Scientist: A histidine sits on a strand of the target, in a site it shares with nonpolar and acidic side chains. The protein is a bacterial Phage-Barnase-EndoU-ColicinE5/D-RelE like nuclease 4 domain-containing protein, possibly just one domain of it, and the design is a 78-residue minibinder.

The target sequence is MPTISNALNAFRKLLDYQYHFAISYSKKMFDILLVFDERDFHHLAGFQYLSDIDIPKSAKQLFCKIDSGKINDNTLSDSVNYLKVNDSYANVKDRIHGLQYLREYIESNNIIFKYVKNMNRYSSIEADFMIKSIVDHKEAYIFIRKRSKSDTYCICSFFVNPGVEYKGVRSYWLYKSKINLLTNTEEVFIDKLNKDAAN

The starting binder is DAAESLARFAARQVKIRVRQGVKFPEGGRTKPASFDGFTAYLVSINYDRAVAEVEVEDEDGNVVVSRRVYFGSDDDDN

Co-folded model of the target and the binder:
């Protein structure tokens, strides 16, 4: 099956979930609710770099064209930028391929950092936090940022095996869970906030 | 500040759990969360008004944060 179709299907499944995090940074605690929106897919796939081909900016039209096969791996490869390493050192082909596995990278035993732009001065990425995840010897970076005028967060960038190491201030997971919006259930991966309350 | 962040976390947890169908006792403290010497408690919940109260205590048991949580139907989280 086409890689772009698999990436969209994987992303659609994430629309049914949220992730609830608490992290420790310099003895401060941050509460993070990670939320997915259909409009996030265009940027996560790196379609903003494919300006030389016709790609809808509307999520509805984009999903429709991918589902119908009018946008596929071959049509995407017509762009001169499909394999080009960009500001973030990850090409569009590799971004799309990585999106098939975004869930696994989020849910793995990974490390979170407070993102500091000045530590990554060659990158245009602006984020609040960065997750570094290694799955099957592949190193992924997930950048999260608070949505404008919201108390929720989104993934603003995601790269697998970029050509550079992104840096931040090491932070620590205090709580990490996955909320299923269809069943109203929560799967807890990490909980360091209730350990002392057991007695 | 750690106490405020813990209060916000606990408030969100109450919302999540109520949406999951968890029934908290209306008049008793339930399941604390703790961080950096602070402890958060759900101290009251009123299902008719769809409101709960969360308090955070320091190591000495002084209430340092109190926060109301409204858990009726919200705006979507997008």
């Amino acid at each position: 099956m086409p890689t772009i179709s698999n990436a969209l299907n994987a992303f659609r499944k994430l629309l049914d979930y949220q992730y609830h995090f608490a992290i420790s940074y310099s003895k401060k605690m941050f509460d993070i609710l990670l939320v997915f929106d259909e409009r996030d897919f265009h940027h996560l796939a790196g379609f903003q770099y494919l300006s030389d081909i016709d790609i809808p900016k509307s999520a509805k039209q984009l999903f429709c064209k991918i589902d119908s096969g009018k946008i596929n791996d071959n049509t995407l490869s017509d762009s001169v930028n499909y394999l080009k390493v960009n500001d973030s050192y990850a090409n569009v082909k590799d971004r799309i391929h990585g999106l098939q596995y975004l869930r696994e990278y989020i849910e793995s035993n990974n490390i979170i950092f407070k993102y500091v732009k000045n530590m990554n001065r060659y990158s245009s990425i602006e984020a609040d936090f960065m997750i570094k995840s290694i799955v099957d010897h592949k190193e992924a970076y997930i950048f999260i940022r608070k949505r404008s005028k919201s108390d929720t967060y989104c993934i603003c960038s995601f790269f697998v095996n970029p050509g550079v190491e992104y840096k931040g201030v090491r932070s620590y997971w205090l709580y990490k869970s996955k909320i299923n919006l269809l069943t109203n259930t929560e799967e807890v991966f990490i909980d360091k906030l209730n350990k002392d309350a057991a007695n | 500040d750690a106490a405020e962040s813990l209060a916000r976390f606990a408030a969100r947890q109450v919302k999540i759990r109520v949406r999951q169908g968890v029934k908290f006792p209306e008049g008793g403290r339930t399941k604390p969360a703790s961080f950096d010497g602070f402890t958060a408690y759900l101290v009251s919940i009123n299902y008719d008004r769809a409101v709960a109260e969360v308090e955070v205590e320091d190591e000495d048991g002084n209430v340092v944060v109190s926060r109301r949580v409204y858990f009726g139907s919200d705006d979507d989280d997008n």

How do they fit together?

Colleague: The structures and binding effects here all come from computation, not measurement. That histidine is the target's H20. The binder lays its first helix across the site, with F9, R12, Q13 and I16 all touching H20, while S34 on its first strand forms a backbone hydrogen bond with the target's L193. Each mutant is compared with the reference, meaning the best design so far.

Scientist: What does Q20E, on the binder's first helix, do?

Colleague: It is predicted to be advantageous, and the mutant becomes the reference. The glutamine lies against the target's N184 and T185. Glutamate keeps T185, gives up N184 and gains a hydrogen bond to the backbone of E186. That brings two negative charges close together, but a carboxylate is a good acceptor, so the new bond may outweigh the repulsion. Elsewhere, the binder's R12 loses its packing against the target's D31 and its bond to the D151 backbone, and the binder's F35 leaves the target's K27.

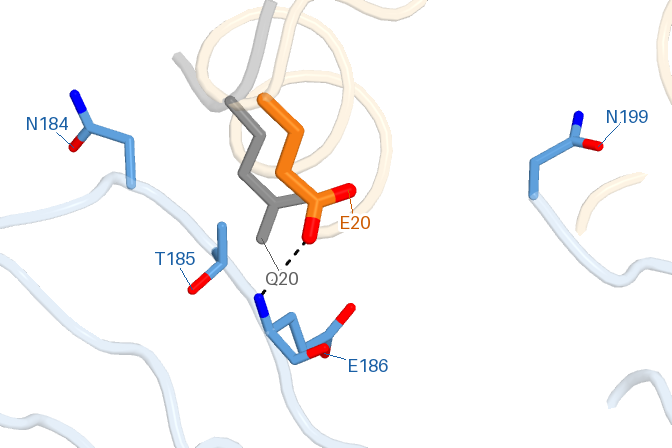
Q20E is shown with the target's N184, T185, E186 and N199, with the old side chain gray, the new one orange and target residues blue. These views use one predicted model apiece and draw its polar contacts as dashes; the text counts only contacts that most of the models share.

Scientist: And V22H, in a binder loop?

Colleague: It is predicted to be tolerated, with no real gain. Neither valine nor histidine makes lasting contact with the target, so the added polarity has no steady partner there. The reference keeps valine.

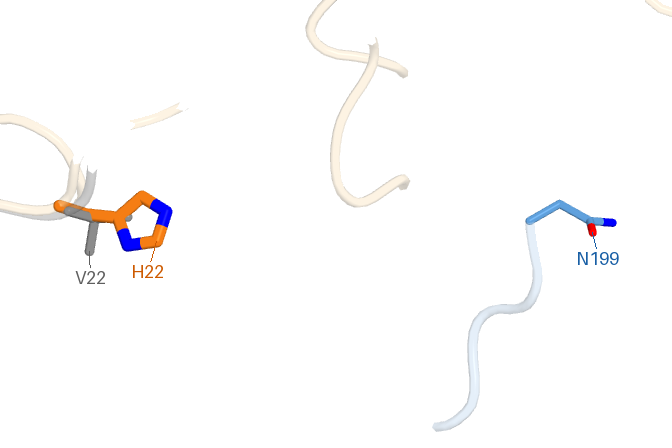
V22H is shown with the target's N199.

Scientist: How about P32I, on the binder's first strand?

Colleague: This mutant scores above the reference and replaces it, so we now carry Q20E/P32I. The proline's backbone hydrogen-bonds to the target's N194, whereas isoleucine only grazes that residue. The binder's R12 also regains its bond to the target's D151 backbone. The local contacts don't explain the gain. Isoleucine generally suits a strand better than proline, so the benefit may lie in the binder's own structure.

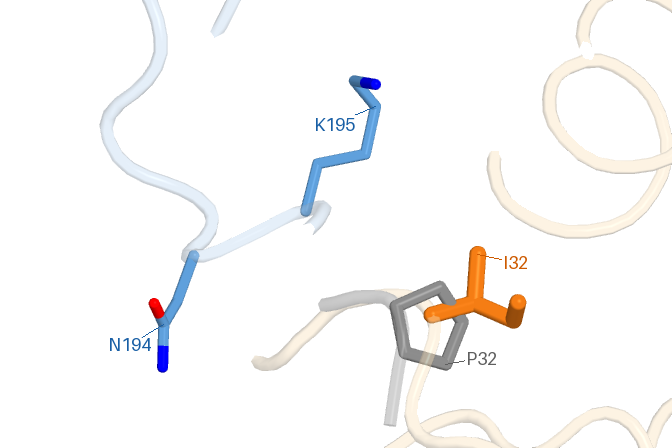
P32I is shown with the target's N194 and K195.

Scientist: Back on the helix, what happens with Q13R?

Colleague: It scores level with the reference, so glutamine stays. Glutamine hydrogen-bonds to the target's H20, Y175 and E186 and rests against both rings. Arginine retains the Y175 contacts and forms a salt bridge with E186, but lets go of H20. The binder's R8 also loses the target's D31, and R12 loses its bond to the D151 backbone. The gains and losses may roughly cancel.

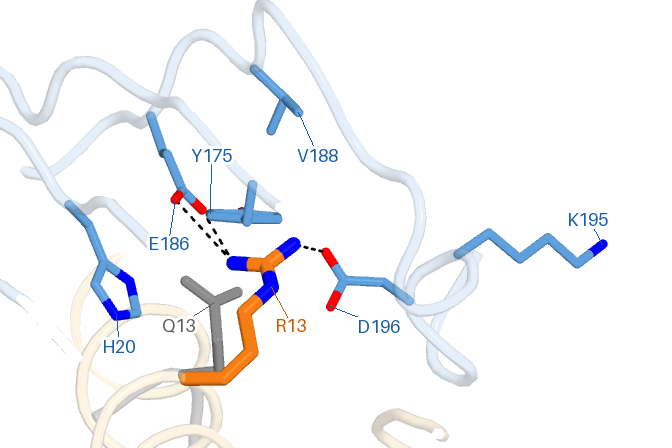
Q13R is shown with the target's H20, Y175, E186, V188, K195 and D196.

Scientist: What about reversing the charge next door, with R12E?

Colleague: That change is predicted to be damaging and is not kept. Arginine forms salt bridges with the target's D31 and D151, bonds to the D151 backbone and lies along H20 and L33. Glutamate retains only the H20 contact, and the binder's R8 comes away from D31 too. A shorter, negative side chain probably suits this pair of aspartates poorly.

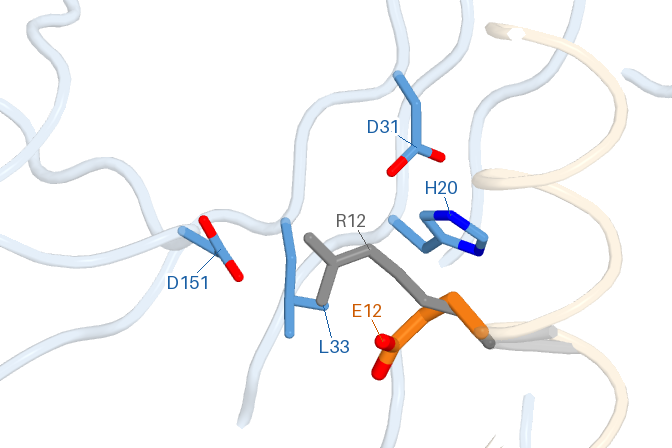
R12E is shown with the target's H20, D31, L33 and D151.

Scientist: How does F9V, on the same helix, fare?

Colleague: It scores below the reference, and phenylalanine stays. The ring nestles among the target's H20, A22, M29, D31, Y175 and L193. Valine still reaches A22, M29 and D31, but not the others. The binder's Q13 also loses its hold on H20, and R12 its bond to the D151 backbone. Valine is nonpolar too, but seems too small to span the patch.

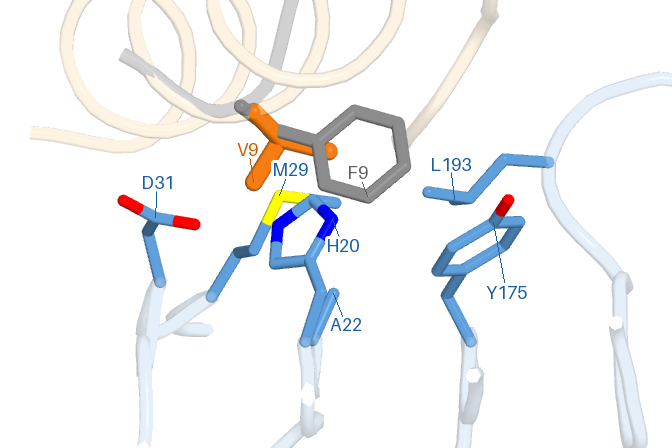
F9V is shown with the target's H20, A22, M29, D31, Y175 and L193.

Scientist: And with a different ring there, F9H?

Colleague: The mutant scores far below the reference, a larger drop than with valine, and is set aside. Histidine keeps contact with the target's H20, M29, Y175 and L193 and adds hydrogen bonds to H20 and D31, though it no longer packs against A22 or D31. Burying a polar ring means stripping water from it, a cost those bonds may not repay. Together, the two mutants suggest that this position needs both bulk and nonpolar character.

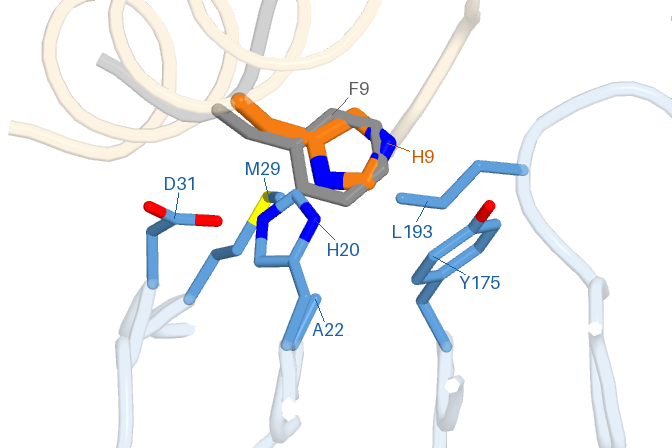
F9H is shown with the target's H20, A22, M29, D31, Y175 and L193.

Scientist: What if the binder's position 20 turns positive, with E20R?

Colleague: The prediction is that it is damaging, so glutamate remains. Arginine still touches the target's T185 and replaces the like-charge pairing with a salt bridge to E186, but the hydrogen bond to the E186 backbone disappears. Glutamate alone of the three residues tried here makes that bond, so it may be worth more than matching the charge.

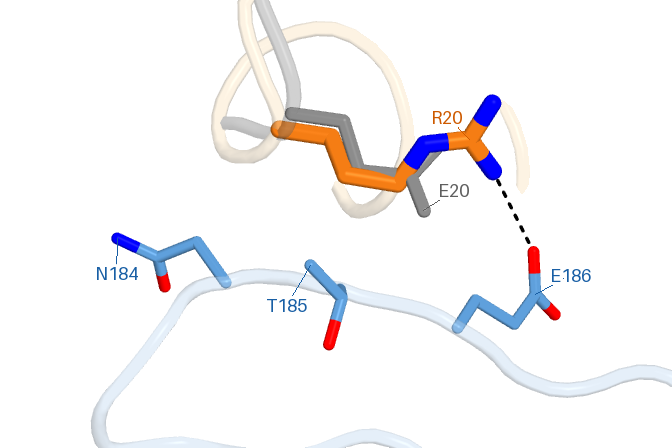
E20R is shown with the target's N184, T185 and E186.

Scientist: What does A2V do at the start of the helix?

Colleague: It is predicted to be advantageous, making A2V/Q20E/P32I the reference. Alanine has no steady contact with the target, while valine brushes K27, K28 and M29. A little more nonpolar surface at this edge may help, though such light contacts are a thin explanation.

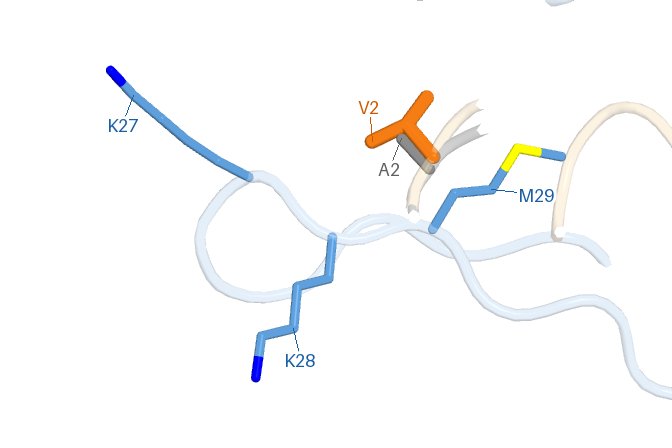
A2V is shown with the target's K27, K28 and M29.

Scientist: How does Q13R behave now that V2 is present?

Colleague: Again it is predicted to be tolerated, with no advantage, and is not adopted. Arginine makes the same trade, holding the target's Y175 and gaining a salt bridge to E186 while losing H20. This time the other binder residues keep their contacts.

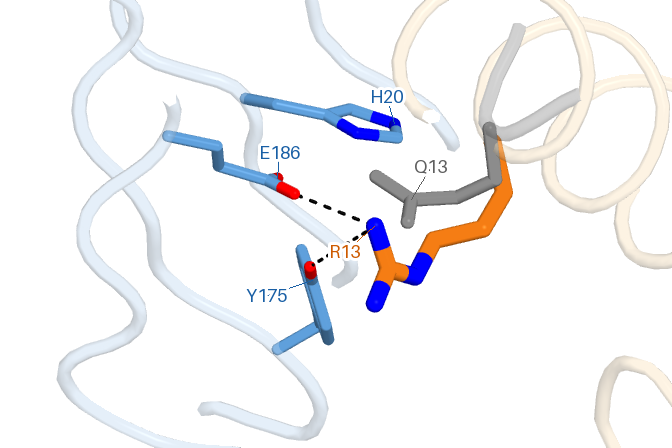
Q13R is shown with the target's H20, Y175 and E186.

Scientist: And N78S, at the binder's C-terminus?

Colleague: It scores about even with the reference, which stays as it is. Both residues are small and polar, and neither has a steady partner on the target.

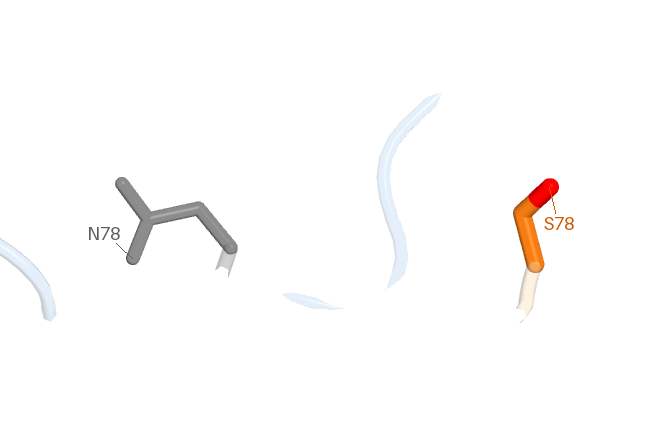
N78S is shown with the old binder laid onto the new pose, with no target residue near enough to draw.

Scientist: What comes of I16V, in the first helix?

Colleague: The change is predicted to be tolerated, but offers no reason to replace isoleucine. Isoleucine touches the target's H20, I179 and E186, and valine, one carbon smaller, reaches only E186. Meanwhile the binder's R17 gains a salt bridge with E186, which may offset the lost packing.

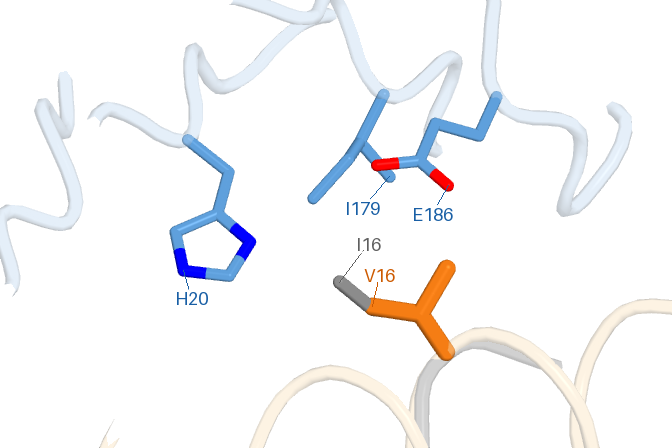
I16V is shown with the target's H20, I179 and E186.

Scientist: What about an aromatic residue at the binder's position 13, Q13Y?

Colleague: It scores neither clearly above nor below the reference, so glutamine is retained. Tyrosine leans on the target's Y175 but loses the H20 packing and all of glutamine's hydrogen bonds. Elsewhere, the binder's R17 pairs with E186 and its F35 reaches the target's S24, while its R19 leaves N184. Those bonds appear replaceable, and what glutamine, arginine and tyrosine share is contact with Y175.

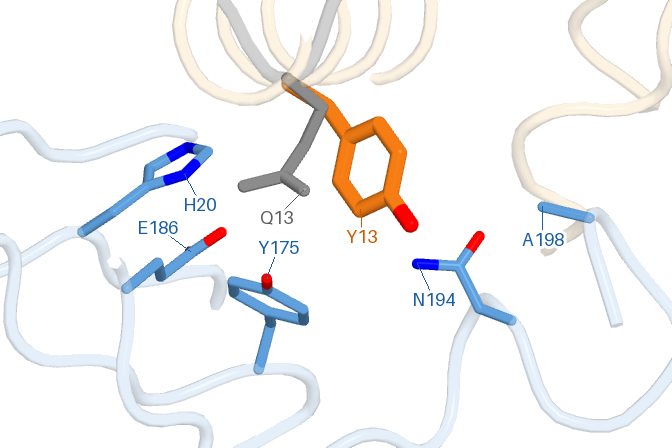
Q13Y is shown with the target's H20, Y175, E186, N194 and A198.

Scientist: Further along that helix, how does R19L do?

Colleague: It is predicted to be tolerated, without improving on the reference, and arginine stays. Both side chains rest against the target's N184, which suggests that this contact does not need a charge.

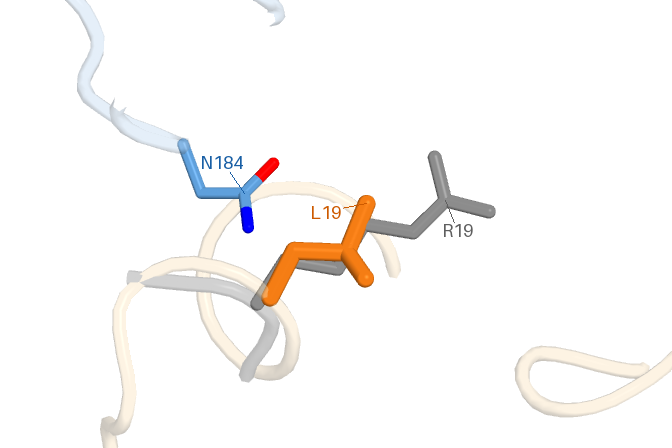
R19L is shown with the target's N184.

Scientist: And I16L, on the same helix?

Colleague: That mutant scores below the reference and is dropped. Leucine keeps the target's I179 and E186 but loses H20. That loss alone can't account for the result, since valine loses H20 too and is tolerated. Isoleucine and valine both branch right next to the backbone, so that shape may fit better here.

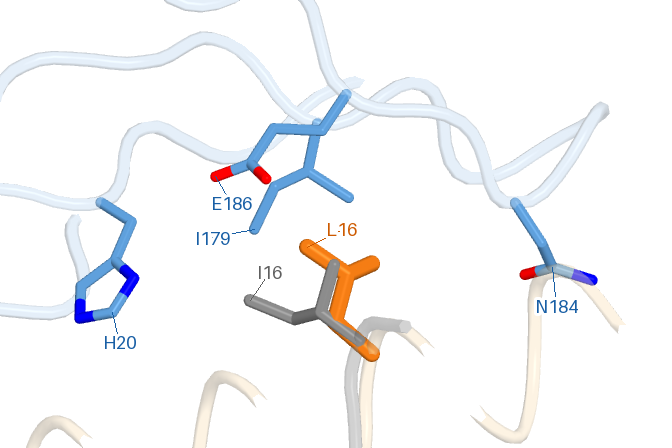
I16L is shown with the target's H20, I179, N184 and E186.

Scientist: Which design comes out best overall?

Colleague: A2V/Q20E/P32I, which scores far above the starting binder and has a confidently predicted interface.

Its sequence is DVAESLARFAARQVKIRVREGVKFPEGGRTKIASFDGFTAYLVSINYDRAVAEVEVEDEDGNVVVSRRVYFGSDDDDN

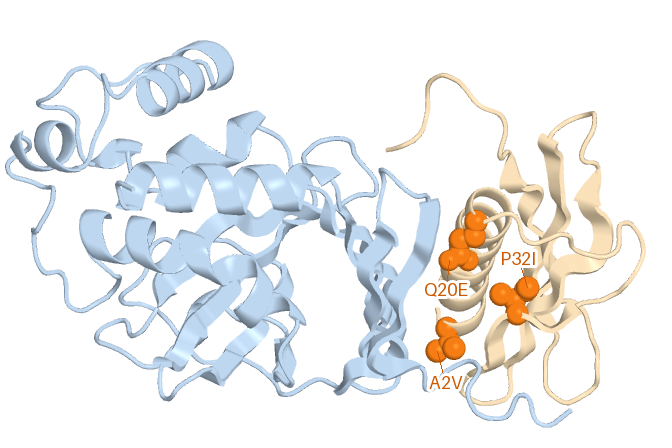
The whole final complex is shown with the target pale blue, the binder pale orange and the side chains that differ from the start as orange spheres.

Scientist: So what does this target want from a binder?

Colleague: The predictions favor a helix with a large nonpolar ring at position 9, covering the patch around the target's H20, M29, Y175 and L193, and arginine at 12, facing its D31. They favor isoleucine or valine at binder position 16, glutamate at 20 to bond with the target's E186 backbone, and valine over alanine at 2.

On the binder's strand, isoleucine is preferred to proline at 32, and in the final model its backbone bonds to the target's N194. The binder's S34 pairs with the target's L193, and its F35 covers M29, L174 and L193, though no mutant tests either position. Binder positions 13, 19, 22 and 78 accept the alternatives tried. The predictions argue against a small or polar residue at 9, an acid at 12, leucine at 16 and arginine at 20, even where the change adds a hydrogen bond or salt bridge.